# Mutations in a minibinder against leucine carboxyl methyltransferase 1

The target was leucine carboxyl methyltransferase 1 from Phaffomycetaceae yeast, possibly a single domain of the protein. The site comprised a helical surface and neighbouring loops and strands, with both hydrophobic and charged side chains.

Target sequence: MDRNEKIIRSTDYDALSCRISACKKHYLDDKYLQNVIHGLEKFLRFENKISSRRVFNGIVNSVKLPIINRGTYIRTKSIDYVIEEFLREFDGQQVQIVNLGAGSDTRAFQILASRENINWVEFDFKDSTKLKKAIITTDQVLANAVGVDFVPVDDFEIFYTELDDTLISEKYKLISIDLRDIETLKTIISTELDLNAPTLIISECMLCYTESSVSTNIIQSIRSHFTKGVFAIYDPIGGEDNFGSVMIDNLKIRNISMPSLLEFNTLEKYSQRLQELGIKD

Starting binder sequence: GLSEEDMEEILKYLENQEDNASPYSLLFLMLPYIILAKEQKEEGMKKIFKKFIKRFKKTAKKLLKKAENHPDKEFIRRRVEALKKKAEELEQ

In silico complex, binder last:
Amino acid sequence: MDRNEKIIRSTDYDALSCRISACKKHYLDDKYLQNVIHGLEKFLRFENKISSRRVFNGIVNSVKLPIINRGTYIRTKSIDYVIEEFLREFDGQQVQIVNLGAGSDTRAFQILASRENINWVEFDFKDSTKLKKAIITTDQVLANAVGVDFVPVDDFEIFYTELDDTLISEKYKLISIDLRDIETLKTIISTELDLNAPTLIISECMLCYTESSVSTNIIQSIRSHFTKGVFAIYDPIGGEDNFGSVMIDNLKIRNISMPSLLEFNTLEKYSQRLQELGIKD
Amino acid sequence: GLSEEDMEEILKYLENQEDNASPYSLLFLMLPYIILAKEQKEEGMKKIFKKFIKRFKKTAKKLLKKAENHPDKEFIRRRVEALKKKAEELEQ
């Protein structure tokens, strides 16, 4: 795993650690979290060998300040609200939810286990999707939640080493991509997604790790493909503050008002905000 | 669910984010007030619900005053009115 992939993996571990802390403090309830933690432990045992226990304990048992737990709670509730409003707006229709840089996020399990008519799509780097695929397919509860076959394995390391990085079912698609590769992104959107279905695109703390011109290209490439799209972006606001917000942008919705969702910013305002925060190209 | 005391701490956390906040930061803060107010109403926590709604209204006034000469004044005003409509629906 190269240096950039290690940084991306570490960022996902930090997000997971924050969610674990918030759940331990009863800010959140996540019945799939332990299944993900168990799968992660199996992976760390072979990848980190000597330091696996220290890395695992750093993720699971890290003590977070109350301000971190409160921020995690507000972020999670804000995104969950947007998802619920989207599902209510299009109740009875087949919809798509696209999570950019999903990492170890557990929302797919929670939502697909209890809701119908959803095509849940997750994009991330190959090492992240490969790990998530291994975690999902070797856990009966997670596999059932996303509608894939459970694979009982004797040797997790051999299984993982031979595993590819894509997982597809009728309701769940886990697809590896570097989102900075715009031409590949356009191809995948055109071939794997329904361009006419109502679509919610989520970016939780992902775009702030890319240059503002790259982030704009990603957003515009996605925006140009869907006729009924909503973009929800949650990034840190104002460099020194610890509060993020949900930005909602209606992509190409004609004759449809979403009065229960808030239309805060256009892509131009988002790009201007990043420049004001000093995020460099 | 969170206790009344925990929700009071969440409210304080949100209020503290308003210090020296730009107009756009204030606009973004109004959404959590509405989201959490809705949840507290649904859980029957009337006292906490009213506190979140009261804070939402104070933040809306503060935002409109700060944005009086802002280049995006009309965009901000329109978004504030959309959020106010949502808050009125919750109070019904």

The 92-residue binder initially engaged the target through its first, second and fourth helices and two loops. Each design was made from, and compared with, the parent, meaning the best design up to that point. All structures and binding effects were model predictions, and experiments might show otherwise.

## F28I

F28I left predicted binding about level with the parent. In binder helix 2, Phe28 had packed against target Ser245, Met247 and Phe264, whereas isoleucine touched target Ile237. The pose shifted, with binder Leu36 reaching target Lys77 as binder Pro32 and Phe75 left target Phe243 and Phe264, respectively. These changes may have offset each other, and the parent was kept.

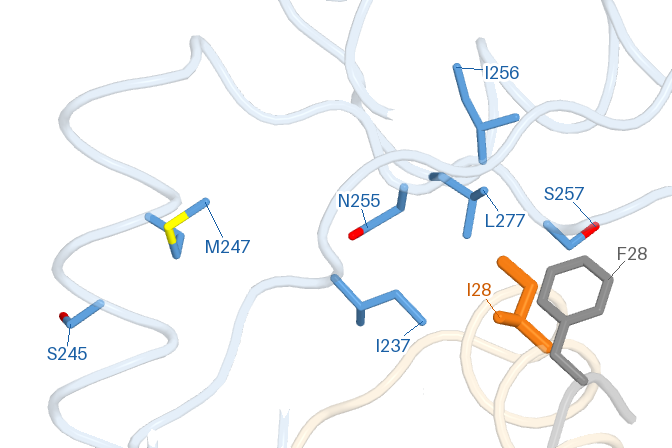
F28I near target Ile237, Ser245 and Met247, with the old side chain gray, the new one orange and target residues blue. These views use one predicted model apiece and draw its polar contacts as dashes; the text follows the consensus of the predictions, so the two can differ.

## F75K

The F75K variant was predicted to underperform the parent and was set aside. Phe75, in binder helix 4, had rested on target Phe264, and the variant could not be placed reliably. Because F28I lost that contact without penalty, the added charge or altered packing within the binder may have mattered more.

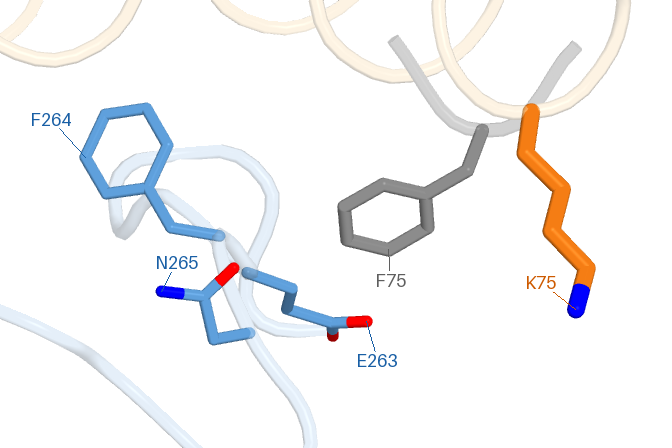
F75K overlaid on the parent's pose, near target Glu263, Phe264 and Asn265.

## K86I

The K86I complex was modelled as about as tight as the parent's, and the mutation was not kept. Isoleucine in binder helix 4 removed the salt bridge from Lys86 to target Glu85 and made no lasting contact. The pose shifted and binder Phe28, Pro32 and Phe75 lost some packing, yet the ion pair appeared dispensable.

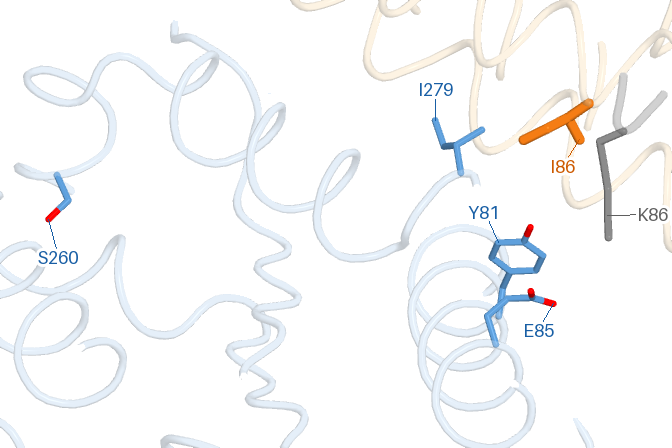
K86I near target Tyr81, Glu85 and Ser260.

## F28Y

F28Y moved predicted binding upward, and this design became the parent. Binder Tyr28 packed against target Ile237 in place of Ser245, Met247 and Phe264. The gains and losses elsewhere matched those of F28I, so contacts alone did not explain the advantage of tyrosine.

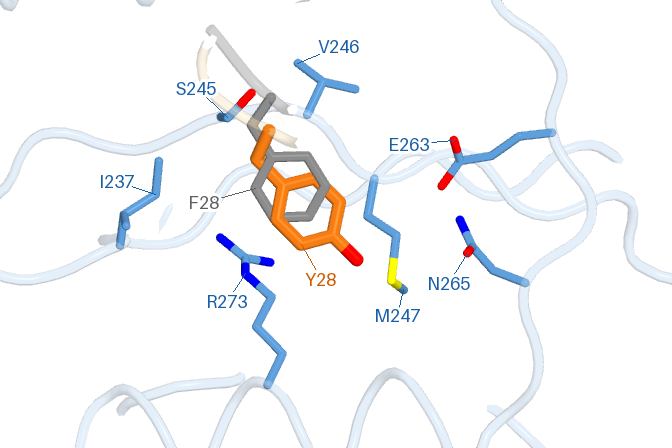
F28Y near target Ile237, Ser245, Val246 and Met247.

## L2F

The L2F variant fell far below the parent in predicted binding and was discarded. Leu2, in the binder's N-terminal loop, had packed against target Tyr27 and Tyr73. Phenylalanine gave no dependable pose, suggesting that its ring was too bulky for this spot.

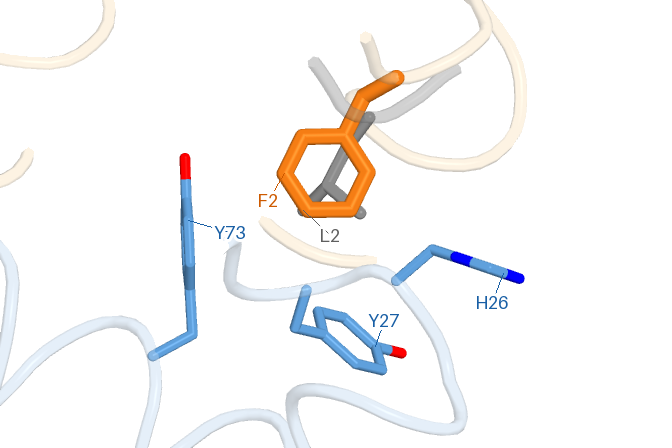
L2F near target His26, Tyr27 and Tyr73.

## E9D+Q17L+L29R+L36K

The E9D+Q17L+L29R+L36K complex was predicted to be far weaker than the parent's and was dropped. Binder Glu9 had paired with target Arg70, binder Gln17 and Leu29 had covered target Phe243, and binder Leu36 had lain against target Tyr73 and Lys77. No reliable pose emerged. Charging two packing leucines was a plausible cause, although no mutation was isolated.

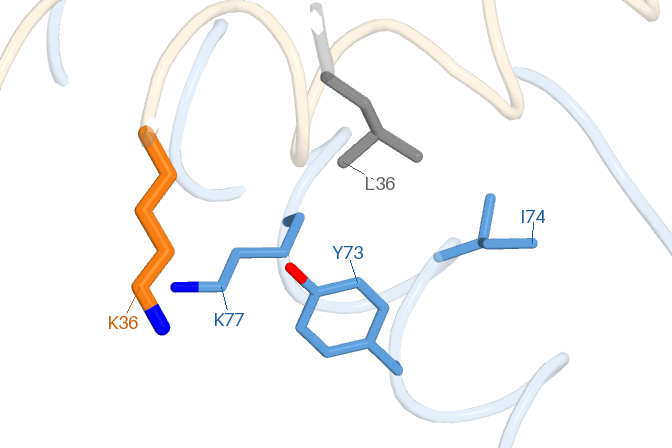
L36K overlaid on the parent's pose, near target Tyr73, Ile74 and Lys77.

## S22L+Y28E+L29W+F75I

S22L+Y28E+L29W+F75I sent predicted binding sharply downward, and the parent stood. Binder loop residue Ser22 had no stable contact, while binder Tyr28, Leu29 and Phe75 had touched target Ile237, Phe243 and Lys269, respectively. The variant's placement was uncertain. An acid or an oversized ring on the helix 2 face could have disrupted packing, but the effects were inseparable.

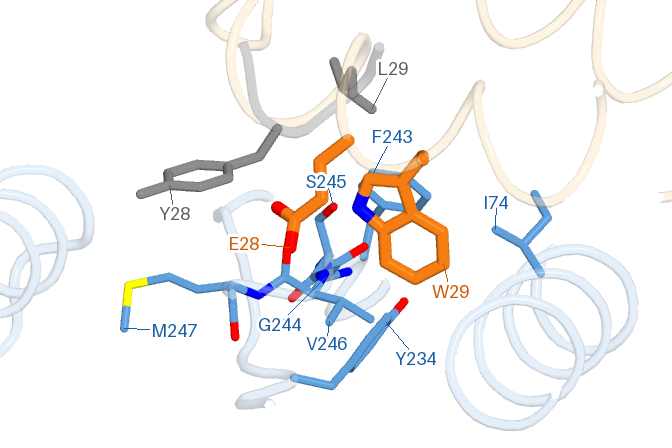
Y28E and L29W overlaid on the parent's pose, near target Ile74, Phe243 and Ser245.

## L29D

The L29D variant was expected to bind far less well than the parent and was not retained. Binder Leu29 had packed on target Phe243, and aspartate left no credible pose. A carboxylate is costly to strip of water and offers little nonpolar surface, which probably made it a poor partner for that ring.

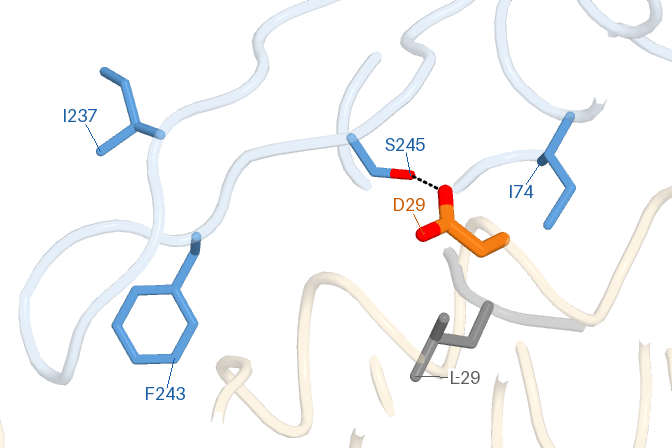
L29D near target Ile74, Ile237 and Phe243.

## Q17I

The Q17I complex was computed to be less tight than the parent's, so glutamine stayed. Both side chains packed from binder helix 1 onto target Phe243, and binder Tyr28 gained a contact with target Phe264. The contacts did not explain the decline, though a polar tip may better suit the nearby target Asp241.

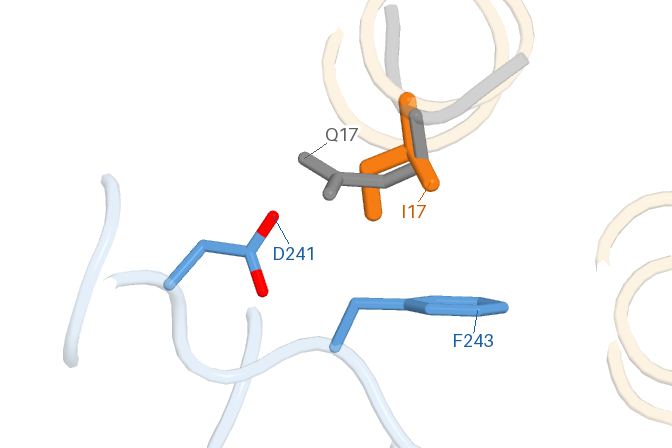
Q17I near target Asp241 and Phe243.

## E9G

E9G raised predicted binding and was carried forward. Glu9, in binder helix 1, had packed and formed a salt bridge with target Arg70, which glycine only grazed. Binder Arg79 gained a hydrogen bond to the backbone of target Glu263. The ion pair thus seemed unnecessary, and removing the side chain may have let the binder settle differently.

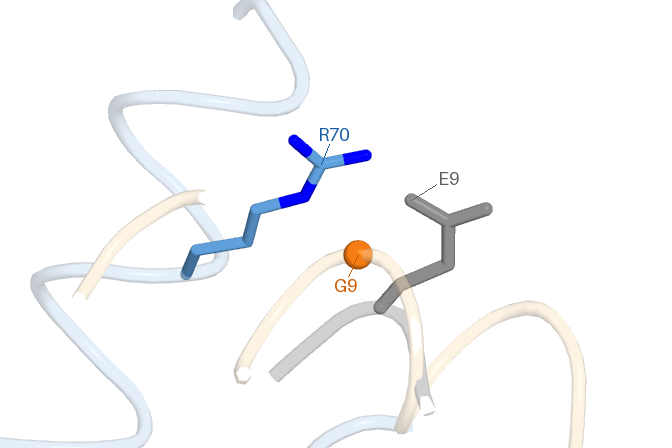
E9G near target Arg70.

## L29I+D72K+R79K+L83V

The L29I+D72K+R79K+L83V variant trailed the parent by a wide predicted margin and was set aside. Binder Leu29 had touched target Phe243, and binder Asp72 had paired with target Lys269. Binder Arg79 had hydrogen-bonded to the target backbone from Leu262 to Phe264, while binder Leu83 had no persistent contact. No pose was trustworthy. Charge reversal at position 72 and loss of the multi-donor guanidinium group were possible causes, neither tested alone.

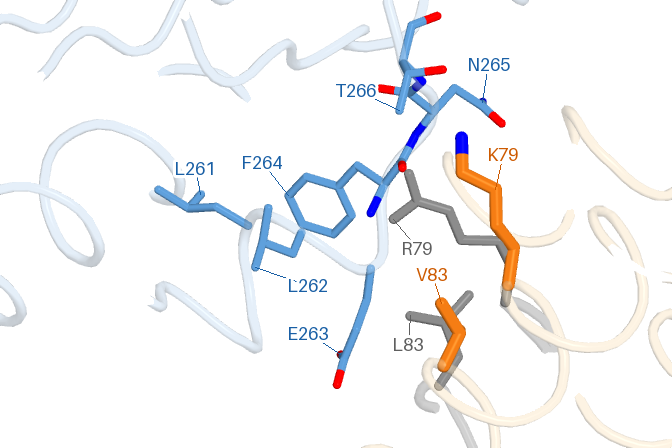
R79K and L83V overlaid on the parent's pose, near target Leu262, Glu263 and Phe264.

## D6Q+Y24Q+I34V+K38R

The D6Q+Y24Q+I34V+K38R complex was predicted to be tighter than the parent's and replaced it. Binder Asp6 had only brushed target Tyr27, whereas Gln6 hydrogen-bonded to the backbone of target Lys25. Binder Arg38 kept lysine's salt bridge to target Glu85, added one to Glu84 and packed on Tyr81, although target Arg88 remained close.

Binder position 24 lost its packing on target Lys269, and position 34 still made no steady contact. The pose shifted, and binder Ile10 left target Tyr27. The new polar contacts plausibly helped, but the gain belonged to the set.

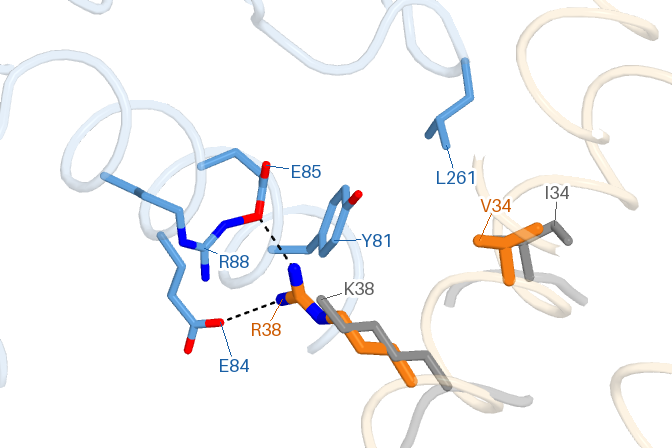
K38R and I34V near target Tyr81, Glu84, Glu85 and Arg88.

## L2P

L2P shifted predicted binding upward and gave the next parent. Like leucine, binder Pro2 packed against target Tyr27 and Tyr73. Binder Met7 and Ile10 gained packing on target Tyr73 and Tyr27, respectively, while binder Glu39 lost a hydrogen bond to target Tyr73. Compact, rigid proline may have seated helix 1 better, consistent with the result for bulky phenylalanine.

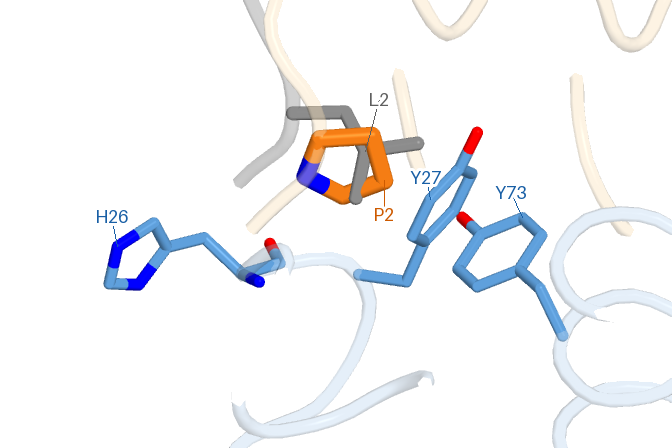
L2P near target His26, Tyr27 and Tyr73.

## Q17K

The Q17K variant roughly paralleled the parent in predicted binding and was not adopted. Binder Lys17 preserved the packing on target Phe243, while binder Arg79 lost its salt bridge to target Glu263. Unlike branched isoleucine, lysine shares glutamine's flexible stem and polar end, which may explain its tolerance.

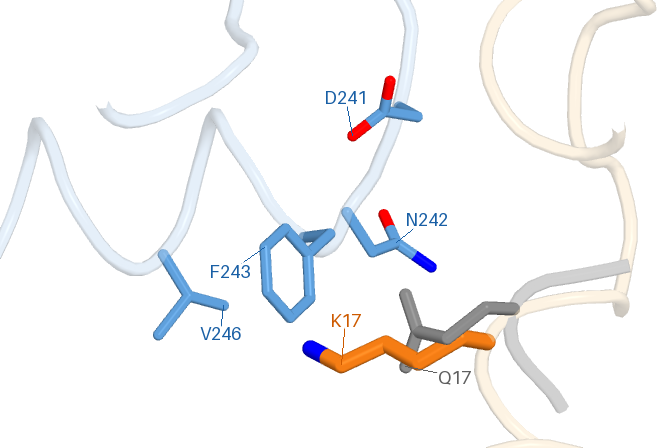
Q17K near target Asp241 and Phe243.

## P2L+Q6D+G9E+Q24Y

The P2L+Q6D+G9E+Q24Y complex was modelled as far weaker than the parent's, and these reversions were dropped. Binder Leu2 still touched both target tyrosines, Glu9 regained target Arg70, and Tyr24 packed on target Glu263 and Phe264. However, binder Asp6 lost target Lys25 and Tyr27, Met7 left target Tyr73, and Arg79 lost its salt bridge to target Glu263. The decline agreed with the earlier gains from L2P and E9G, but could not be apportioned.

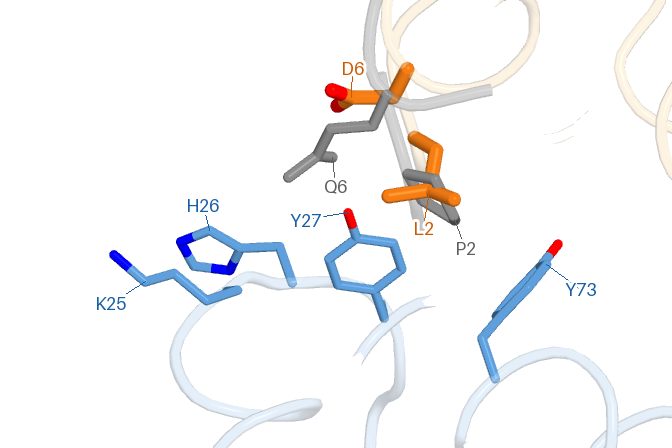
P2L and Q6D near target Lys25, Tyr27 and Tyr73.

## S25Q

S25Q produced no clear movement in predicted binding, and the parent was retained. Ser25, in binder helix 2, had scarcely reached target Ile237, whereas glutamine packed against it and hydrogen-bonded to its backbone. Loss of the salt bridge between binder Arg79 and target Glu263 may have cancelled the benefit.

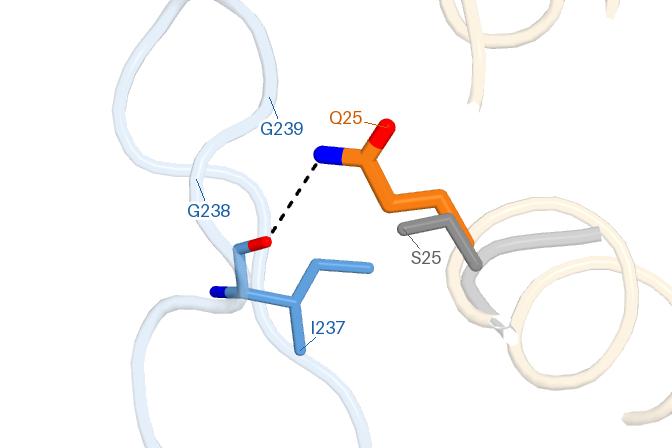
S25Q near target Ile237, Gly238 and Gly239.

## Q17K+P32V+M45R+I48L

The Q17K+P32V+M45R+I48L variant was predicted to outperform the parent and was kept. Binder Lys17 retained the packing on target Phe243 and now formed a salt bridge with target Asp241. Binder Val32 packed on target Ile74 as proline had, while positions 45 and 48 stayed without steady target contacts. Binder Tyr28 gained packing on target Ser78 and Phe243 and a hydrogen bond to Ser78. Binder Met7, Leu14 and Ile35 each lost some packing.

Replacing proline may have regularized helix 2. Q17K alone had been neutral, so the gain apparently required at least one of the other mutations.

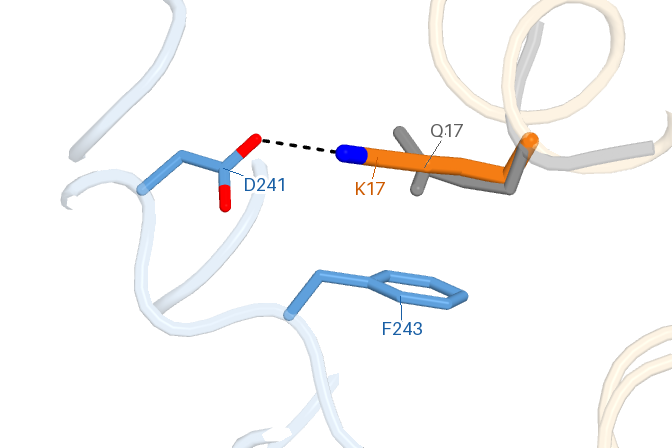
Q17K near target Asp241 and Phe243.

## Final design and preferences of the site

This last design was the best overall, with a confidently modelled interface and far better predicted binding than the start. It carried L2P, D6Q, E9G, Q17K, Y24Q, F28Y, P32V, I34V, K38R, M45R and I48L.

Final binder sequence: GPSEEQMEGILKYLENKEDNASPQSLLYLMLVYVILAREQKEEGRKKLFKKFIKRFKKTAKKLLKKAENHPDKEFIRRRVEALKKKAEELEQ

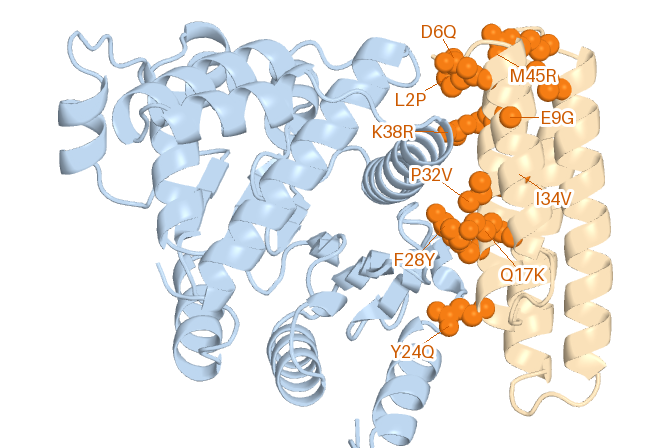
The final complex, with the target pale blue, the binder pale orange and side chains that differ from the start as orange spheres.

The predictions favored a hydrophobic centre, with binder Ile10, Tyr13, Leu14 and Val32 on target Ile74, Leu29 on target Phe243, and Leu31 and Ile35 on target Tyr81. They preferred compact proline at binder position 2, against target Tyr27 and Tyr73, and glycine over glutamate at position 9. Tyrosine led at position 28, where it finally combined packing with a hydrogen bond to target Ser78.

Around this centre, the favored design placed binder Gln6 at the backbone of target Lys25 and Arg79 against target Glu263. It paired binder Lys17, Arg38, Glu39 and Asp72 with target Asp241, Glu84, Lys77 and Lys269, respectively, though none of these pairings was shown to help by itself.

The predictions disfavored phenylalanine at binder position 2, isoleucine at 17, lysine at 75 and aspartate at 29. Every design that replaced Leu29 fared far worse, although only L29D isolated that position.